# Nanobody substitutions against an archaeal JAB domain-containing protein

Target sequence: MNKHLKFFQEIQDLDVESEEVKREIIEMVTNEYWYLIYTASRLLSREISVLIDCNDEIWVDWGTVSQVKLSPPVGAKLPFKLWVHTHPYNNAYWSFTDRQSLEIAKTILEKALVLGEDGILFAQIQSTFSKVNGEIVRNLSWTEEDVTSWFEHHFKDFERSAN

Starting nanobody, numbered sequentially along the chain like the target: QVQLVESGGGLVRTGGSLRLSCAASGSIIKENAIKWYRQAPGLQREWIATILPSGKTNYASSVEGRFTGSRENEETVYLYLNNLEPEDTAVYYCEVFDLETLLFYWGQGTQVTVSS

The two are predicted to dock like this:
Amino acid sequence: MNKHLKFFQEIQDLDVESEEVKREIIEMVTNEYWYLIYTASRLLSREISVLIDCNDEIWVDWGTVSQVKLSPPVGAKLPFKLWVHTHPYNNAYWSFTDRQSLEIAKTILEKALVLGEDGILFAQIQSTFSKVNGEIVRNLSWTEEDVTSWFEHHFKDFERSAN
Amino acid sequence: QVQLVESGGGLVRTGGSLRLSCAASGSIIKENAIKWYRQAPGLQREWIATILPSGKTNYASSVEGRFTGSRENEETVYLYLNNLEPEDTAVYYCEVFDLETLLFYWGQGTQVTVSS
């Protein structure tokens, strides 16, 4: 935690799109410090979008204060293992823009998280059997109601911040 | 426990001005960025301004040019609201991210009402 303290002290003076901010976000993704990514998003007043490709390369992209869409970067390799994005001023929910992104990516994205003030919503590949084609169909599915609170999901970084 | 107190809200006519203040004892305001949000009934919270420890300010496009934030002492941040319009009617909150606890703190808010 102390290695992130200087970053959070300085974050609002940093250029959002600088390599320094990007490196810190990538570090947080690598350690699954989702609450810290949400915190950075709120301090920067910008939605953050993170994409992990099939080669485990991590790509960071930026939205506005209120929206970001999944926009695959040049060079990212399909399929995507994970898409994470933030709603720094809202609870976790799938917005209209988010649902459009998920529909476009439903066959090429294995998992998505949206990070909000109350916690995390998940979208994940589900396998279903198609009686018409006689085969397993794998598509993203998601709900609007199963937000995992910060106390339940990111206990290792959130527990320390609460004490 | 950190406690922020917002004040300075009230009723004004369209085109009027108000000065909001955000105060806390100790060094929490001096050492940290202060953000202002507002929330109208039935709407989600809207970020409107950030005042850095350095005094540098950033604003949402909806209020830029009309609202001005400033640090005038170590325990208080001000938000000057000018050219108010009815859509600015909301409860205004200030918020701080405490680097020691890694938690966000905010006050109970101050009501701003702009009449036609």

All structures and outcomes here come from computed predictions of the interface, and no affinity was measured.

## CDR2 and its neighbours

Trial 1 made Leu52Arg in the binder's CDR2, where leucine lay against target Gln12 and Asp13. The substitution was predicted to be helpful and entered the running best. Arginine kept both contacts, added a hydrogen bond to the backbone of target Leu14 and formed a salt bridge with target Asp15. A long, positive side chain probably suited this acidic stretch better than leucine did.

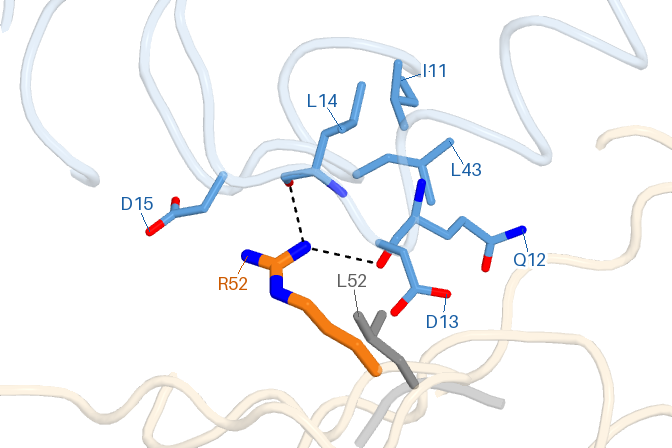
Leu52Arg near target Gln12, Asp13, Leu14 and Asp15, with the old side chain gray, the new one orange and target residues blue. Dashes in these pictures mark polar contacts in a single prediction; a bond that most other predictions lack is treated as absent in the text.

Trial 2 combined Lys35Ser + Ser54Lys + Glu95Tyr, one in each CDR. On the target, the lysine had touched Arg42, Leu43, Ser45 and Tyr89, the serine had hydrogen-bonded to Asp13, and the glutamate had formed a salt bridge with Arg42. The result was a poorer predicted binder and was dropped. The pose shifted, with binder Ser35 reaching only target Arg42, Lys54 keeping a backbone hydrogen bond to target Asp13, and Tyr95 touching target Arg42 and Glu117. Losing the salt bridge may have mattered, but it was not isolated.

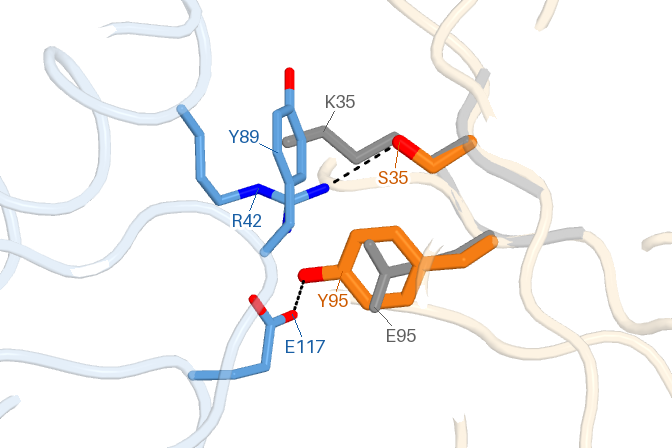
Lys35Ser and Glu95Tyr near target Arg42, Tyr89 and Glu117, with the old binder laid onto the new pose.

## CDR3 and the target's helices

Trial 3 made Leu99Lys in CDR3, replacing a leucine that rested on target Phe8 and Gln9. This was predicted to be severely damaging and was discarded. No reliable pose emerged. A plausible explanation is the cost of burying a charge against the nonpolar face of the target's first helix.

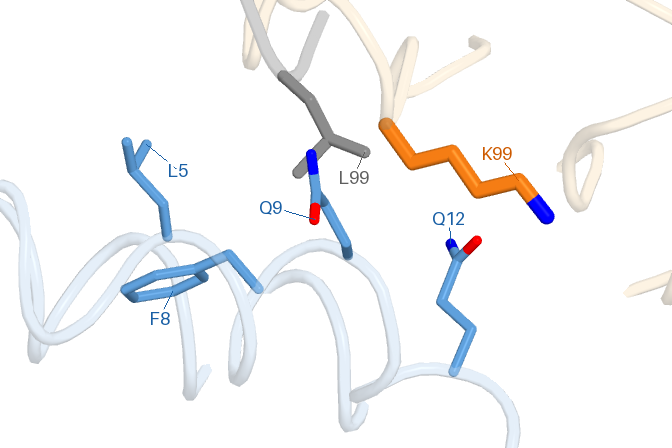
Leu99Lys near target Leu5, Phe8, Gln9 and Gln12.

Trial 4 made Leu103Trp, also in CDR3, where leucine touched target His154. The prediction was neutral, so the running best stood. Tryptophan lay against target Tyr35, Trp150 and Phe151 instead, suggesting room for a large ring but no particular need for one.

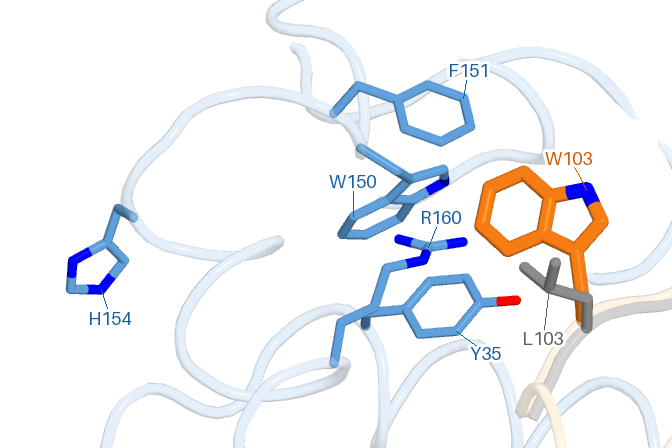
Leu103Trp near target Tyr35, Trp150, Phe151 and His154.

## CDR2 and CDR3 side by side

Trial 5 combined Arg52Leu + Pro53Leu + Leu102Ser. The arginine had spanned target Gln12 to Asp15, the CDR2 proline had touched target Gln12 and Asp13, and the CDR3 leucine had met target Leu5, with a backbone hydrogen bond to target Tyr35. The set was predicted to be harmless but no better, and was not kept. Binder Leu52 touched only target Gln12, Leu53 had no persistent partner, and Ser102 kept the backbone bond while meeting target His154. Given trial 1, other changes may have offset the loss of arginine.

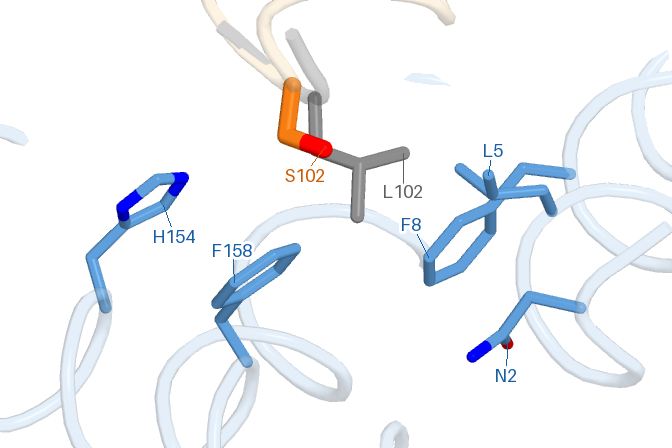
Leu102Ser near target Leu5, Phe8 and His154.

Trial 6 made Asn58Asp at a CDR2 position with no lasting target contact. It gave a better predicted binder, which became the running best. The aspartate had no lasting contact either, and binder Arg52 stopped resting on target Gln12, so the contacts did not explain the gain.

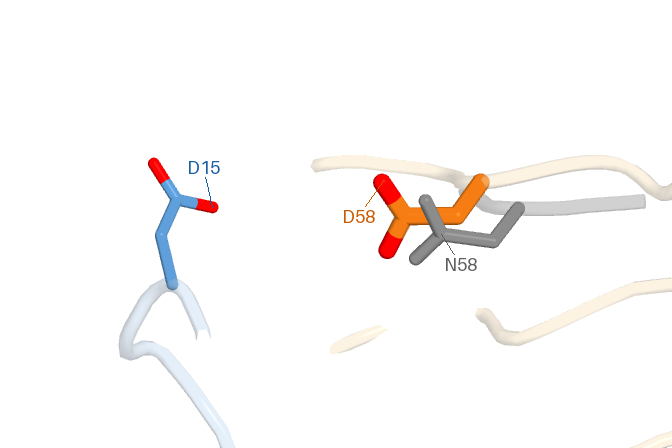
Asn58Asp with target Asp15.

Trial 7 combined Ser54Asn + Glu95Gln + Leu102Trp. The serine had hydrogen-bonded to target Asp13, the glutamate had paired with target Arg42, and the leucine had touched target Phe158 and, through its backbone, target Tyr35. Together they were expected to hurt badly and were rejected. The complex could not be modelled with confidence. As in trial 2, binder Ser54 and Glu95 were lost together, so either could have mattered, as could the bulky tryptophan.

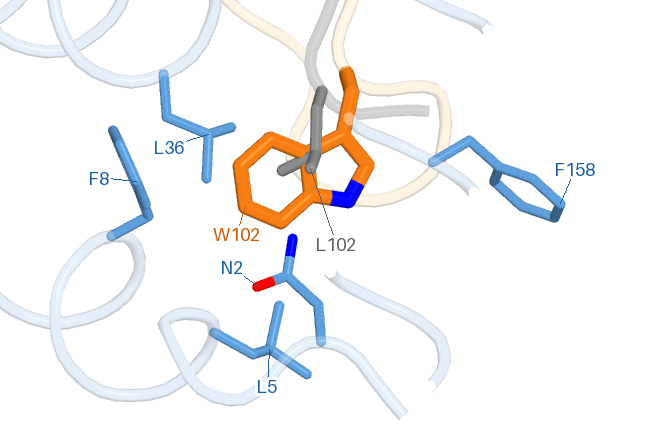
Leu102Trp near target Leu5, Phe8, Leu36 and Phe158.

## Position 97 in CDR3

Trial 8 made Phe97Val, removing a ring that lay against target Phe8, Thr39 and Leu43. The substitution was predicted to be tolerated, without benefit, and was not adopted. Valine reached only target Leu43, which suggested that the ring's wider contacts contributed little overall.

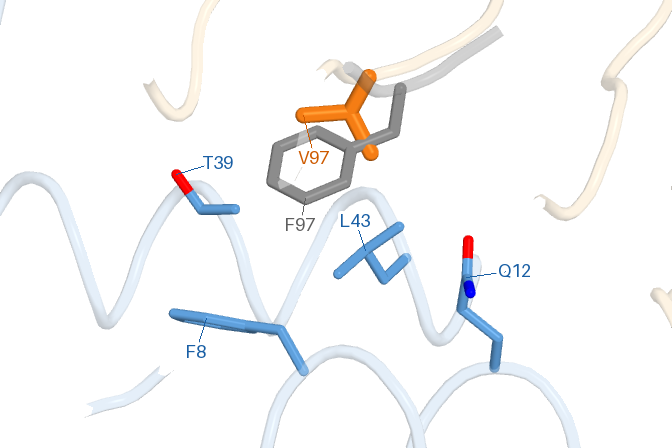
Phe97Val near target Phe8, Thr39 and Leu43.

Trial 9 enlarged the same ring with Phe97Trp. This too was predicted to be neutral, and phenylalanine stayed. Tryptophan covered the same three target residues, while binder Leu99 lost touch with target Phe8. The site apparently accepted nonpolar side chains of quite different sizes.

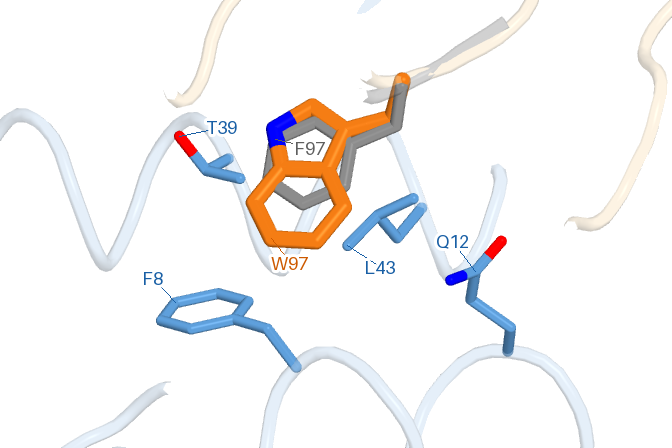
Phe97Trp near target Phe8, Thr39 and Leu43.

## CDR1 and CDR2

Trial 10 combined Ala33Ser + Lys35Phe in CDR1 with Thr57Val in CDR2. The alanine's backbone had bonded to target Gln12, the lysine had touched target Leu43 and Ser45, and the threonine had had no regular partner. The combination was predicted to be advantageous, and all three were carried forward.

Binder Ser33 added a side-chain hydrogen bond to target Gln12, Phe35 settled against target Tyr89, and Val57 made no consistent contact. Binder Tyr37 and Thr50 gained hydrogen bonds to target Arg42 and Tyr89, respectively. Replacing a positive charge near target Arg42 with a nonpolar ring may have helped, though no substitution could be credited alone.

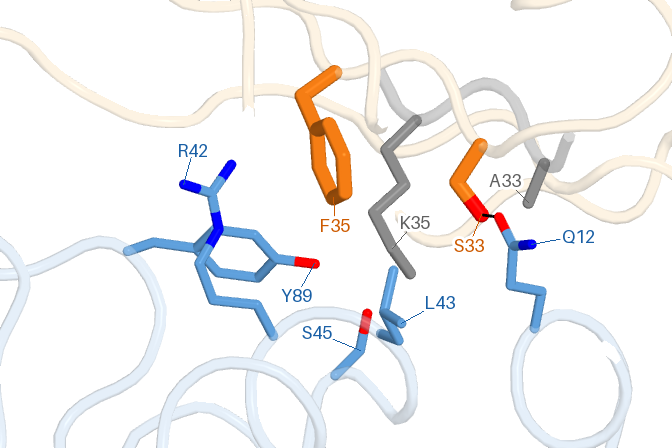
Lys35Phe and Ala33Ser near target Gln12, Arg42, Leu43, Ser45 and Tyr89.

Trial 11 made Arg52His. The arginine by then touched target Asp13 and hydrogen-bonded to the backbones of target Gln12 and Leu44. Histidine was predicted to be deleterious and was set aside. It contacted only target Gln12, probably because it was too short to bridge the two segments and was largely uncharged.

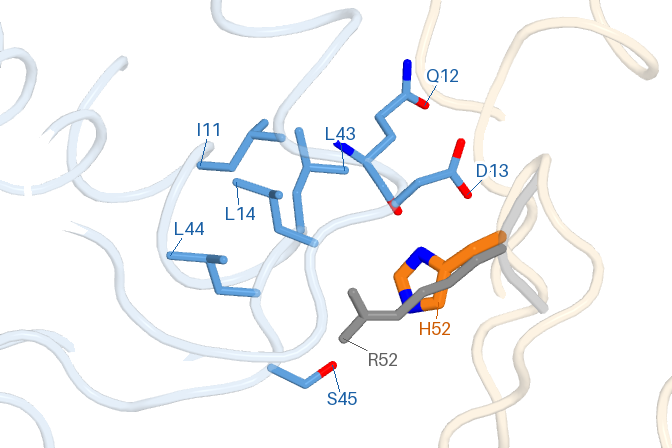
Arg52His near target Gln12, Asp13 and Leu44.

Trial 12 restored three starting residues with Phe35Lys + Arg52Leu + Asp58Asn. The phenylalanine had rested on target Tyr89, the arginine had linked target Gln12 and Leu44, and the aspartate had by now acquired a hydrogen bond to target Ser45. A much poorer predicted binder resulted, and the running best was retained. In a shifted pose, binder Lys35 returned to target Leu43 and Ser45, Leu52 touched only target Gln12, and Asn58 had no stable partner. The loss fitted the earlier gains, but could not be divided among the three.

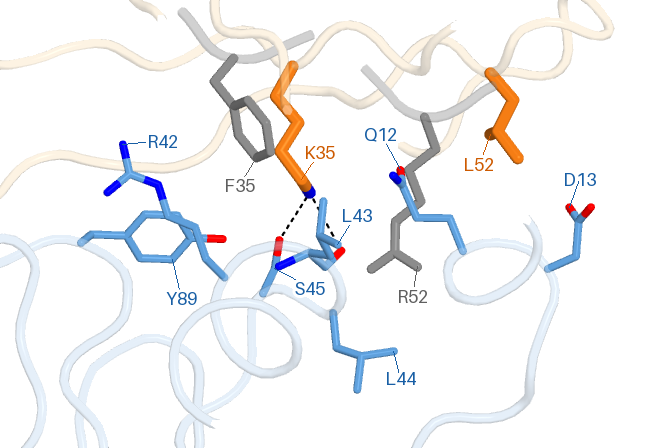
Arg52Leu and Phe35Lys near target Gln12, Asp13, Leu43, Ser45 and Tyr89.

Trial 13 made Phe35Leu, replacing the ring beside target Tyr89. It was predicted to be harmless, though not an advance, so phenylalanine remained. Leucine met the same tyrosine, implying that a nonpolar side chain sufficed and aromaticity was optional.

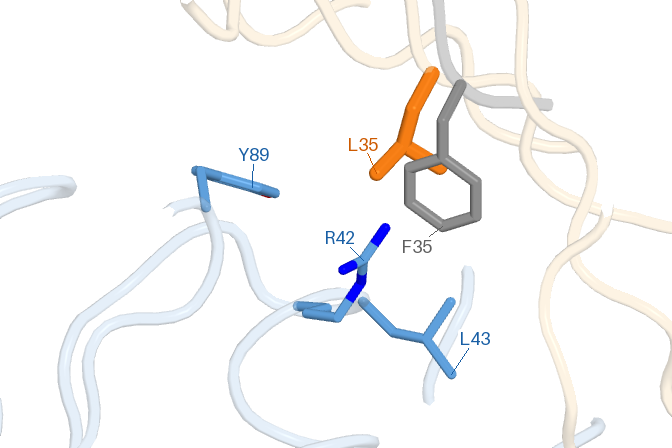
Phe35Leu near target Arg42, Leu43 and Tyr89.

Trial 14 made Ser33Gly, where both backbone and hydroxyl bonded to target Gln12. The change was expected neither to help nor to hurt and was not taken up. Glycine kept the backbone bond, so the hydroxyl was probably dispensable.

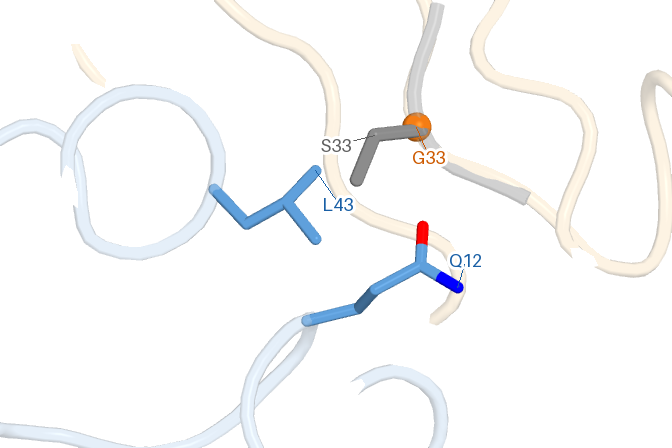
Ser33Gly near target Gln12 and Leu43.

## The loops around the target's first helix

Trial 15 combined Arg52Tyr + Leu99Tyr + Leu103Trp. On the target, the arginine had engaged Gln12, Asp13 and Leu44, the first leucine had covered Leu5, Phe8 and Gln9, and the second had touched Tyr35. The trio was predicted to be very harmful and was discarded. No dependable binding arrangement was found. Leu103Trp had been neutral alone in an earlier design, so the two tyrosines were the likelier causes, though neither was isolated.

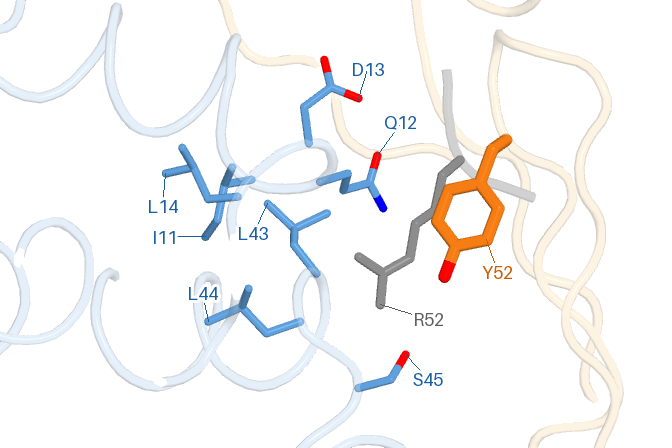
Arg52Tyr near target Gln12, Asp13 and Leu44.

Trial 16 repeated Phe97Val, with the ring now touching target Phe8, Gln12, Thr39 and Leu43. The substitution was predicted to be beneficial and was kept. Valine only grazed target Leu43, but elsewhere binder Glu31 and Leu99 gained backbone hydrogen bonds to target Gln12 and Asn2, respectively, and binder Glu100 met target Leu5. The smaller side chain may have let the loops settle differently. The contrast with trial 8 suggested a dependence on the substitutions adopted in trial 10.

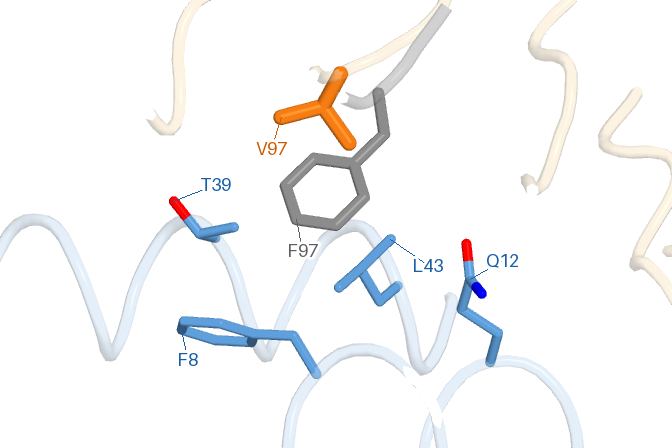
Phe97Val near target Phe8, Gln12, Thr39 and Leu43.

## The whole interface

The best design carried Ala33Ser + Lys35Phe + Leu52Arg + Thr57Val + Asn58Asp + Phe97Val. It was a far better predicted binder than the start, with a confidently modelled interface.

Final sequence: QVQLVESGGGLVRTGGSLRLSCAASGSIIKENSIFWYRQAPGLQREWIATIRPSGKVDYASSVEGRFTGSRENEETVYLYLNNLEPEDTAVYYCEVVDLETLLFYWGQGTQVTVSS

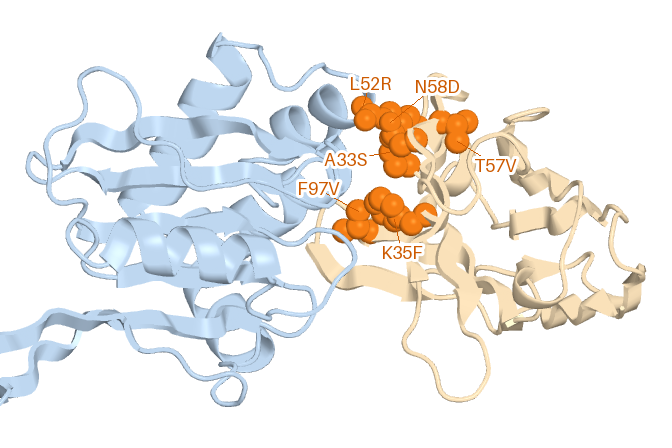
The final complex, with the target pale blue, the binder pale orange and side chains that differ from the start as orange spheres.

The predictions favored a long, positive hydrogen-bond donor at binder position 52, with arginine touching target Asp13 and bridging the backbones of target Gln12 and Leu44. They also favored leucine at binder position 99 against target Phe8 and Gln9, and aspartate at binder position 58, which ended beside target Ser45. Phenylalanine and leucine served about equally at binder position 35 against target Tyr89. Binder position 97 tolerated several nonpolar sizes, with valine preferred in the final setting, while positions 33 and 103 were forgiving of the changes tried.

Binder Glu95, paired with target Arg42, and Ser54, bonded to target Asp13, looked worth preserving, although they were only ever changed together. The predictions argued against lysine at binder position 99, histidine or leucine in place of binder Arg52, and, less certainly, tyrosine at those two positions.